# Fitting a helical minibinder to a DUF937 protein

A phenylalanine near the N terminus is the most distinctive residue of this site on a DUF937 domain-containing protein from Inquilinus. It lies on a helix lined with leucine, isoleucine and valine, with charged residues along the edges.

Target sequence: MSLFDNIKGAVGDLIAKEAPEGIPALLSNALAQAGGLQGILAKLQAGGLGDQVSSWIGTGGNLPVSAEQIQAALGDQHVQQIAASLGIPTDKVLAFLSQHLPAAVDHATPNGTLPPATA

Starting binder, 88 residues: SNLRNALLAIKARNVKLILMELDKMEPKAKKIEKKMQKVDDDDSLSDKEKEKRKQPLEDLEMRLIMKMLKKVEKYFDKIRMANKLMAQ

This is the structural model for those sequences.
Amino acid sequence: MSLFDNIKGAVGDLIAKEAPEGIPALLSNALAQAGGLQGILAKLQAGGLGDQVSSWIGTGGNLPVSAEQIQAALGDQHVQQIAASLGIPTDKVLAFLSQHLPAAVDHATPNGTLPPATA
Amino acid sequence: SNLRNALLAIKARNVKLILMELDKMEPKAKKIEKKMQKVDDDDSLSDKEKEKRKQPLEDLEMRLIMKMLKKVEKYFDKIRMANKLMAQ
């Protein structure tokens, strides 16, 4: 990993320790850089996670998601892009996504709205 | 309470400012790192020649990162102050 990637990871770790309230913003930013939030959510929906995605966007409780469901829906390329954007190892990113993805989507859709995907 | 919500908002704002600093630095770091990769990929250069050509690029990247980290440190100081106030 490059010097800047190492620094970015260390800053992310410090955010997680000092301001866990900022983890949704951290992940939301990483998803935007890894191919766009709409594109990532469309892949999750196509992978059978439509109910989960709808719950994260909507008001109310968020349905959980497993690391295996995320890997199956996104594929290795997008998982690697997200890991690089976060500055964490690819073998740890799925557990991180499983834990934090619902809140990140919720953060990115504060009024329960996501712009429709381009047709 | 209103005070707790205000302190959480201060923490969230300063995280956002930290992320903005990282976003500004990333293209600068990538440009420097790409130049260093081109040096490493040049098979006509010895390892010593590669190190000599990369040294000013490494120095520049470190200086830019240190400048960024001074700003990031100020935002973390505000987060820590908010944490201290919330613990009272």
């Amino acid at each position: 990993m490059s010097l800047f990637d190492n620094i970015k990871g260390a800053v992310g770790d410090l955010i997680a320790k000092e301001a866990p309230e900022g983890i949704p913003a951290l992940l939301s930013n990483a998803l935007a850089q890894a191919g766009g939030l709409q594109g990532i959510l469309a892949k999750l929906q196509a992978g059978g996670l439509g109910d989960q995605v709808s719950s994260w966007i909507g008001t109310g409780g968020n349905l959980p998601v497993s690391a295996e469901q995320i890997q199956a829906a996104l594929g290795d390329q997008h998982v690697q892009q997200i890991a690089a954007s976060l500055g964490i190892p690819t073998d740890k990113v799925l557990a991180f996504l499983s834990q934090h993805l619902p809140a990140a989507v919720d953060h990115a859709t504060p009024n329960g709205t996501l712009p429709p995907a381009t047709a | 309470s209103n005070l707790r919500n205000a302190l959480l908002a201060i923490k969230a704002r300063n995280v956002k400012l930290i992320l903005m600093e990282l976003d500004k630095m990333e293209p600068k770091a990538k440009k420097i790192e790409k130049k260093m990769q081109k040096v490493d990929d040049d098979d006509s250069l010895s390892d010593k020649e590669k190190e000599k050509r990369k040294q000013p690029l490494e120095d520049l990247e470190m200086r830019l990162i240190m400048k960024m980290l001074k700003k990031v440190e100020k935002y973390f100081d505000k987060i820590r102050m908010a944490n201290k106030l919330m613990a009272q």

The structures and effects described here were computed, by predicting each complex and assessing its interface, and none was measured.

In the starting model, the binder's two helices closed around target Phe4. The first ran on past target Val11, Ile15 and Leu26, while the second followed target Leu3, Ile7 and Leu14 to Glu18. Every replacement was made in the binder, on the best design so far, and compared with that design.

## Valine 15 to phenylalanine, asparagine 83 to histidine

Predicted affinity fell sharply. Val15, on the first helix, had rested against target Ile15 and Gly22, and Asn83, on the second, had hydrogen-bonded to the backbone of target Glu18. The new design could not be placed reliably, so crowding by either ring is only a guess. The starting design stayed.

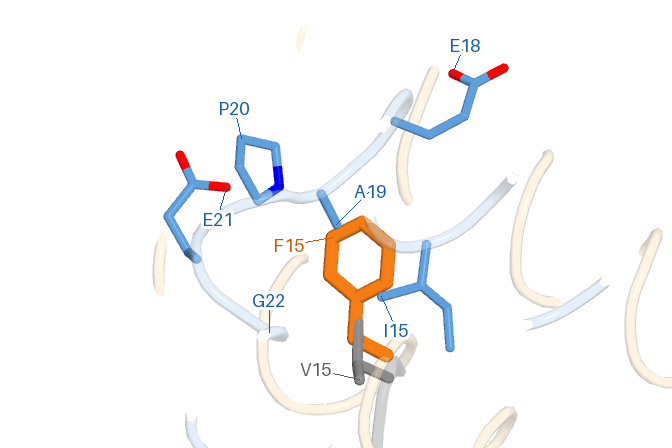
Valine 15 to phenylalanine, laid onto the earlier pose near target Ile15 and Gly22, with the old side chain gray, the new one orange and target residues blue. Here and below, any dashes link polar atoms that lie close in one sampled model; the text counts only contacts that most of the models share.

## Valine 15 to phenylalanine, glutamate 61 to valine, arginine 80 to histidine

This design was also predicted to bind far worse and was dropped. Glu61 had touched target Leu3, and Arg80 had formed a salt bridge with target Glu18, which a shorter, mostly neutral histidine would struggle to keep. Again no dependable pose emerged, casting suspicion on the shared Phe15.

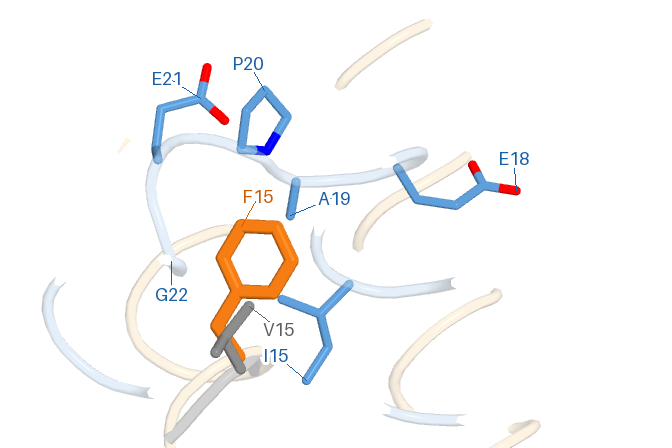
Valine 15 to phenylalanine, laid onto the earlier pose beside target Ile15, Ala19 and Gly22.

## Valine 15 to glutamine, isoleucine 18 to tryptophan

Predicted affinity fell, leaving the starting design ahead. Trp18 leaned on target Val11 and Ile15, which isoleucine had only grazed, but polar Gln15 nearly let go of Ile15. The pose shifted, and binder Lys11 traded its salt bridge with target Glu21 for one with Glu18. The larger ring apparently did not repay the rearrangement.

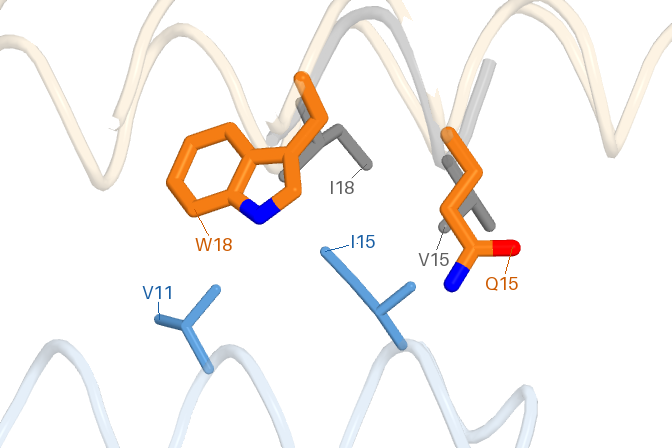
Valine 15 to glutamine and isoleucine 18 to tryptophan near target Val11 and Ile15, with the old binder laid onto the new pose.

## Alanine 12 to leucine, lysine 16 to arginine

Predicted affinity rose greatly, and this became the best design so far. Neither first-helix position had kept steady contact with the target. Now Leu12 reached target Leu26, Leu27 and Phe96, and Arg16 lay against target Ile88 and Phe96. Binder Leu8 and Lys11 also settled onto target Leu26. Together the replacements probably covered hydrophobic surface that had gone largely unused.

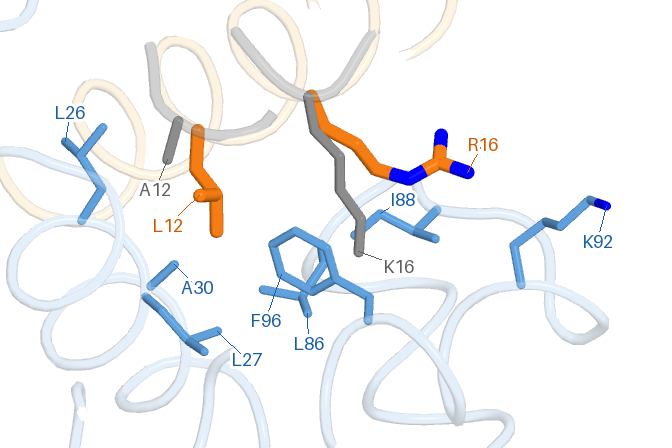
Alanine 12 to leucine and lysine 16 to arginine near target Leu26, Leu27, Ile88 and Phe96, with the old binder laid onto the new pose.

## Valine 15 to arginine, arginine 16 to tryptophan

The pair was predicted to bind worse and was not kept. Arg15 retained valine's contacts with target Ile15 and Ile23 and added Ala19 and Gly22, while Trp16 spread from target Ile88 and Phe96 to Pro89 and Lys92. The wider footprint does not explain the decline, though a charge among nonpolar residues may have been costly.

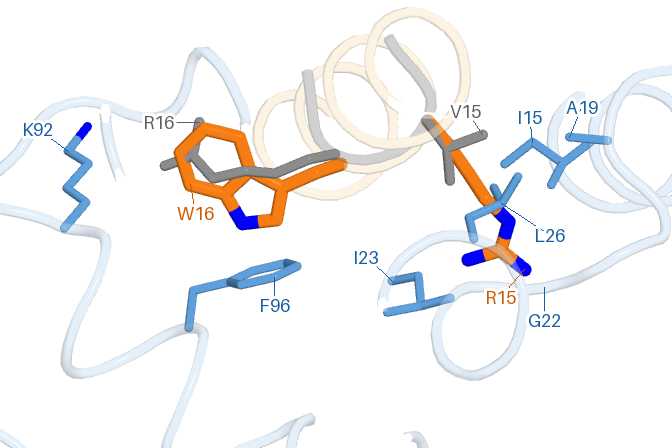
Valine 15 to arginine and arginine 16 to tryptophan near target Ile15, Ile23, Lys92 and Phe96.

## Methionine 25 to alanine, lysine 34 to alanine, phenylalanine 76 to leucine

Predicted affinity rose, and all three replacements were carried forward. Ala25 still touched target Phe4, and position 34 remained off the interface. Leu76, on the second helix, kept target Leu14 but gave up Val11 and Ile15.

New hydrogen bonds joined binder Asn5 to target Gln33, binder Lys30 to target Ser2, and binder Glu33 to the backbone of target Phe4. Smaller side chains may have let the helices seat better, but no single replacement can be credited.

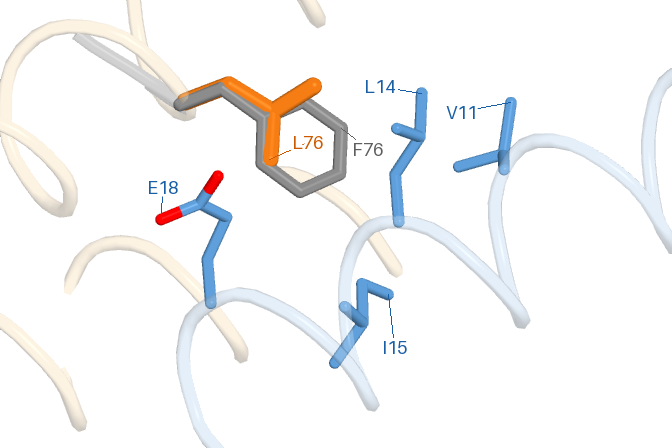
Phenylalanine 76 to leucine beside target Val11, Leu14 and Ile15.

## Leucine 19 to phenylalanine, arginine 80 to lysine

Here predicted affinity fell steeply, and both replacements were discarded. Leu19 had only brushed target Ile15 and Ile23, whereas Phe19 pressed against Ile15 and Leu26. Lys80 stayed beside target Glu18 but lost the salt bridge. Arginine's longer reach may matter there, or the new ring may have fitted poorly.

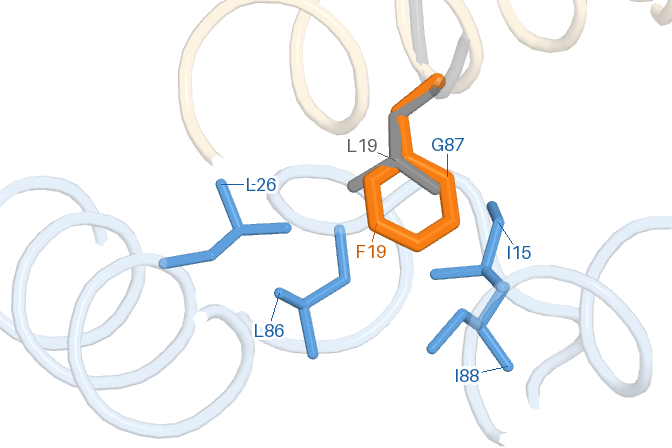
Leucine 19 to phenylalanine near target Ile15 and Leu26, with the old binder laid onto the new pose.

## Methionine 68 to isoleucine, valine 72 to methionine

Predicted affinity held about level, so the best design so far stood. On the second helix, Ile68 largely withdrew from target Phe4, and Met72 met target Val11 just as valine had. Binder Leu69 lost target Ile7 while binder Leu19 gained target Ile15. This stretch seemed tolerant of different hydrophobic shapes.

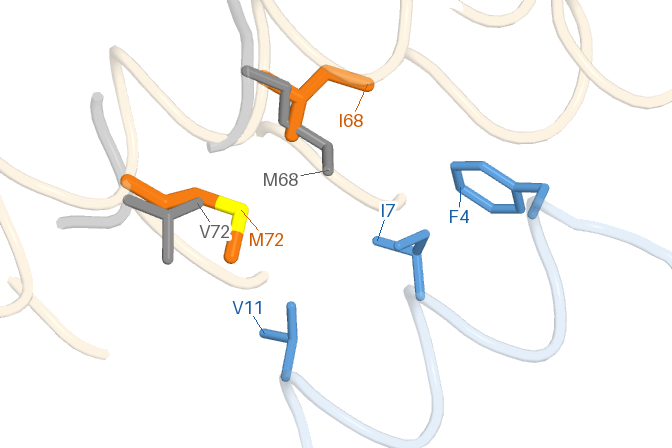
Methionine 68 to isoleucine and valine 72 to methionine along target Phe4, Ile7 and Val11.

## Glutamate 26 to glutamine, isoleucine 65 to tyrosine, leucine 76 to threonine

These left predicted affinity essentially unchanged and were not adopted. Gln26 stayed on target Phe4, shedding both a salt bridge with target Lys8 and an unfavorable closeness to target Asp5, effects that may have cancelled. Tyr65 covered target Leu3, Phe4 and Ile7 as before, and Thr76 kept target Leu14. The binder's hydrogen bonds to target Ser2 disappeared without an evident net cost.

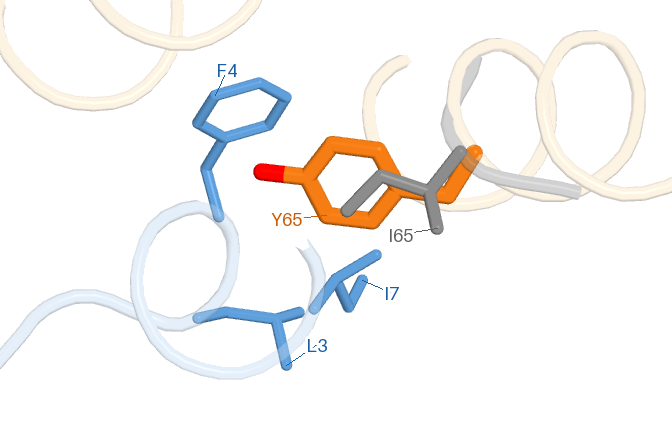
Isoleucine 65 to tyrosine against target Leu3, Phe4 and Ile7.

## Leucine 12 to isoleucine, alanine 25 to asparagine, glutamate 26 to isoleucine

The design was predicted to bind much worse and was set aside. Ile12 kept target Leu26 but lost Leu27 and Phe96, perhaps because isoleucine branches closer to the backbone than leucine. Asn25 and Ile26 both touched target Phe4, though Ile26 could not pair electrostatically with target Lys8. Since the Gln26 design had tolerated that loss, position 12 is the likelier cause.

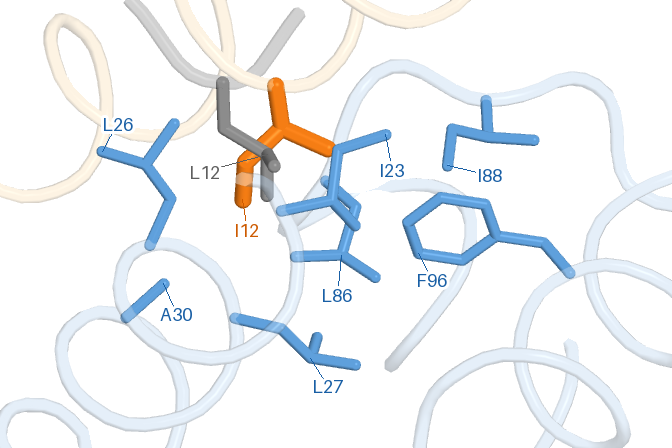
Leucine 12 to isoleucine near target Leu26, Leu27 and Phe96.

## Leucine 8 to tyrosine, glutamate 26 to arginine, lysine 30 to methionine

A large fall in predicted affinity ruled this set out. Tyr8 left target Leu26 and only skimmed Glu21. Arg26 stayed on target Phe4 but put a positive charge where glutamate had paired with target Lys8. Met30 exchanged polar links to target Ser2 and Asp5 for contact with Phe4. Binder Asn5 and Lys11 also lost contacts, suggesting that the start of the first helix had loosened.

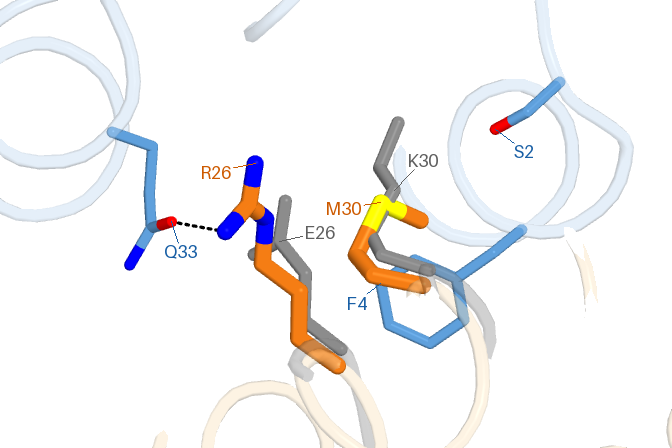
Glutamate 26 to arginine and lysine 30 to methionine near target Ser2 and Phe4, with the old binder laid onto the new pose.

## Leucine 19 to threonine, leucine 22 to glutamine

Predicted affinity hardly moved, and both leucines stayed. Thr19 gave up an already faint contact with target Ile15 and Ile23, while Gln22 kept target Val11 but not Lys8. The middle of the first helix apparently depended little on these leucines.

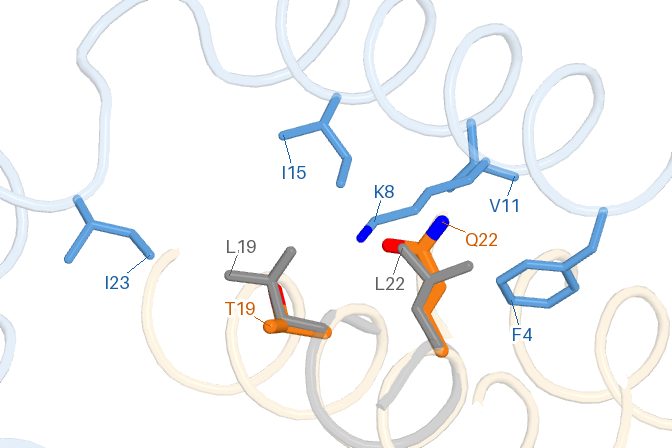
Leucine 19 to threonine and leucine 22 to glutamine near target Lys8, Val11 and Ile15.

## Leucine 12 to tryptophan, glutamate 26 to aspartate

Predicted affinity fell a long way, so neither was retained. Trp12 kept leucine's partners, added target Ala30 and Leu86, and hydrogen-bonded to the Leu86 backbone. Asp26 reproduced glutamate's contacts. Nearby, however, binder Asn5 lost its hydrogen bond to target Gln33, binder Lys11 left target Leu26, and binder Arg13 left target Gly87. The indole may have been too bulky to fit without displacing its neighbors.

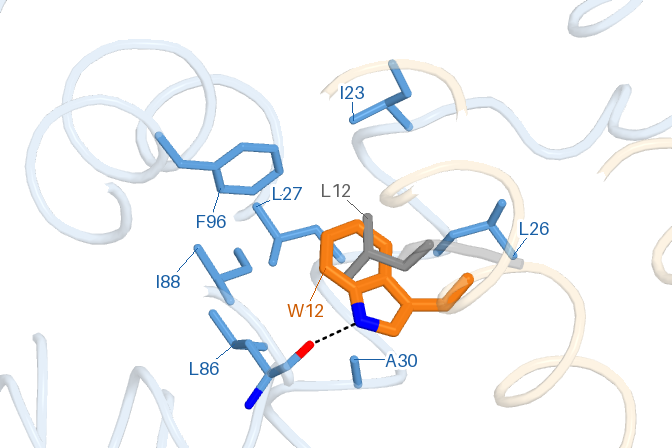
Leucine 12 to tryptophan among target Leu26, Leu27, Ala30, Leu86 and Phe96.

## Leucine 12 to isoleucine, leucine 22 to glutamate, methionine 86 to asparagine

This combination was predicted to bind far worse and went no further. Ile12 again held target Leu26 without reaching Leu27 or Phe96, and binder Leu8 lost its hold on that target leucine. Glu22 touched only target Val11, and Asn86 lost methionine's faint contact with target Glu21. The repeated pattern implicated Ile12, although a charge beside target Val11 could have contributed.

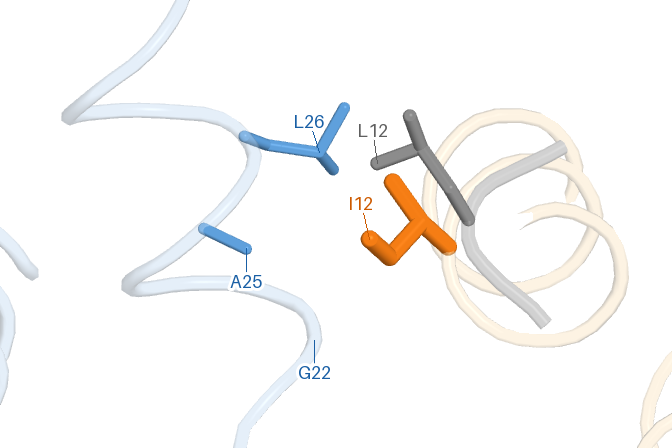
Leucine 12 to isoleucine near target Gly22, Ala25 and Leu26, with the old binder laid onto the new pose.

## Lysine 30 to tyrosine, valine 72 to isoleucine

There was no clear change in predicted affinity, and the best design so far remained. Lys30 had hydrogen-bonded to target Ser2 and formed a salt bridge with Asp5. Tyr30 instead lay against target Phe4 and Asp5 and hydrogen-bonded to the aspartate, seemingly an even trade. Ile72 preserved the contact with target Val11.

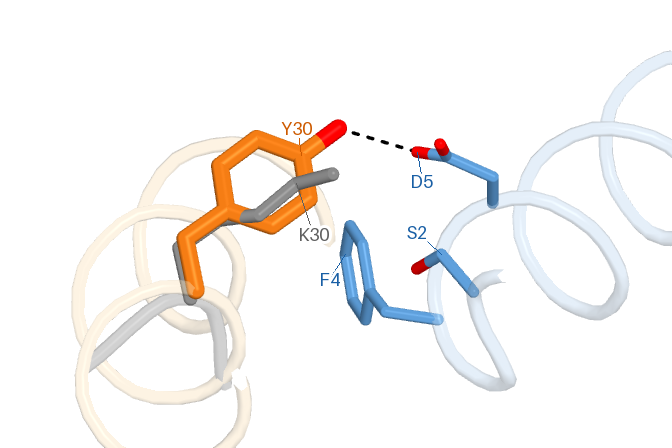
Lysine 30 to tyrosine beside target Ser2, Phe4 and Asp5.

## Lysine 30 to glycine, isoleucine 79 to leucine

The design was predicted to bind about as well, and was passed over. Gly30 made no lasting target contact, while Leu79 sat against target Glu18 as isoleucine had. Lysine's polar links thus seemed worth little, as is common where water competes for them.

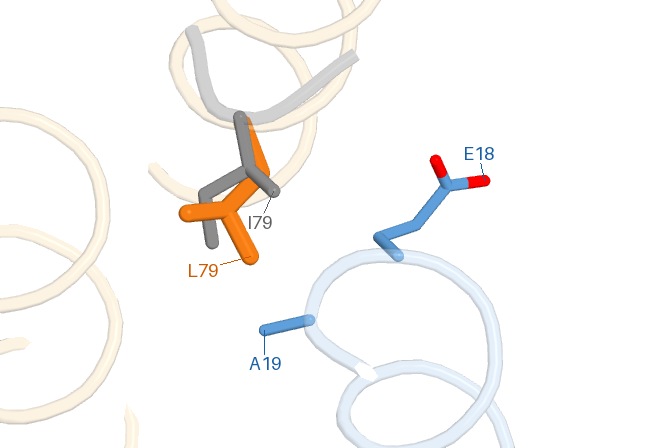
Isoleucine 79 to leucine near target Glu18 and Ala19.

## Leucine 12 to glutamine, glutamate 61 to aspartate

Predicted affinity fell heavily, and the pair was rejected. Gln12 abandoned target Leu26, Leu27 and Phe96 for Glu21, and binder Leu8 and Lys11 moved toward that glutamate too. The shorter Asp61 scarcely reached target Leu3. Most plausibly, a polar amide could not anchor the helix on the hydrophobic patch.

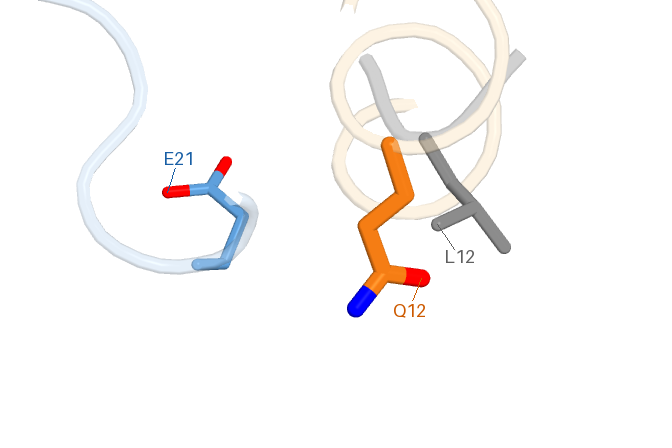
Leucine 12 to glutamine beside target Glu21, with the old binder laid onto the new pose.

## Alanine 9 to asparagine, arginine 16 to phenylalanine

Predicted affinity rose, and both replacements were kept. Ala9 had made no steady contact, but Asn9 took over the hydrogen bond to target Gln33 from binder Asn5. Phe16 retained target Ile88 and Phe96 and added Pro89 and Lys92, while binder Arg13 gained a hydrogen bond to the backbone of target Gly87.

An uncharged ring should suit this mostly nonpolar surface beside a lysine. Trp16 had reached the same residues in a design predicted to bind worse, so either its greater bulk or the accompanying Arg15 may have been responsible there.

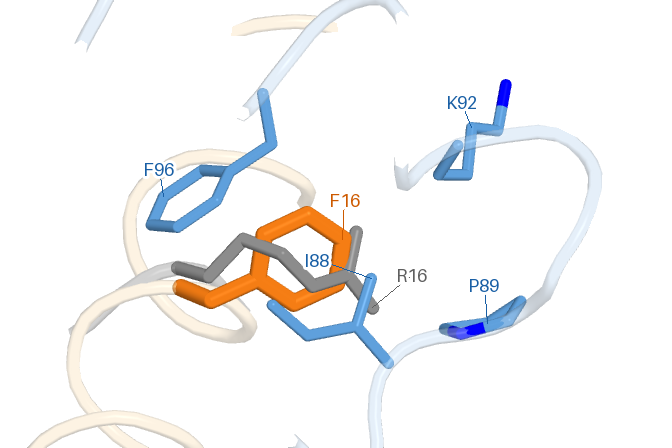
Arginine 16 to phenylalanine against target Ile88, Pro89, Lys92 and Phe96.

## What this target wants from a binder

That last design was the best overall, with a confidently modelled interface and predicted affinity far above the start. It carried the replacements Asn9, Leu12, Phe16, Ala25, Ala34 and Leu76.

Final sequence: SNLRNALLNIKLRNVFLILMELDKAEPKAKKIEAKMQKVDDDDSLSDKEKEKRKQPLEDLEMRLIMKMLKKVEKYLDKIRMANKLMAQ

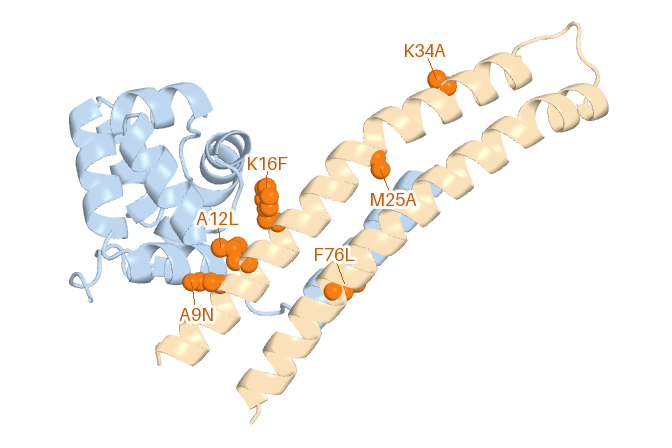
The final complex, with the target pale blue, the binder pale orange and side chains that differ from the start as orange spheres.

The predictions favor hydrophobic coverage around target Phe96: leucine at binder position 12, reaching target Leu26 and Leu27, and phenylalanine at 16, against target Ile88 and Pro89. Binder Leu8 and Val15 flank this patch, and Asn9 offers an amide to target Gln33. They also favor keeping binder Arg80 paired with target Glu18, and nonpolar cover for target Phe4 from small Ala25 and Ala29 alongside the larger Ile65 and Met68.

Binder positions 22, 30, 65, 68, 72 and 79 accepted some variation with little predicted change. The replacements to avoid, with the caveat that none was tested alone, are isoleucine, tryptophan or glutamine at 12, bulky or polar residues at 15, aromatic rings at 8 and 19, and arginine at 26, near target Lys8. Across these models, a side chain that let its neighbors stay seated appeared to matter more than one that simply touched more of the target.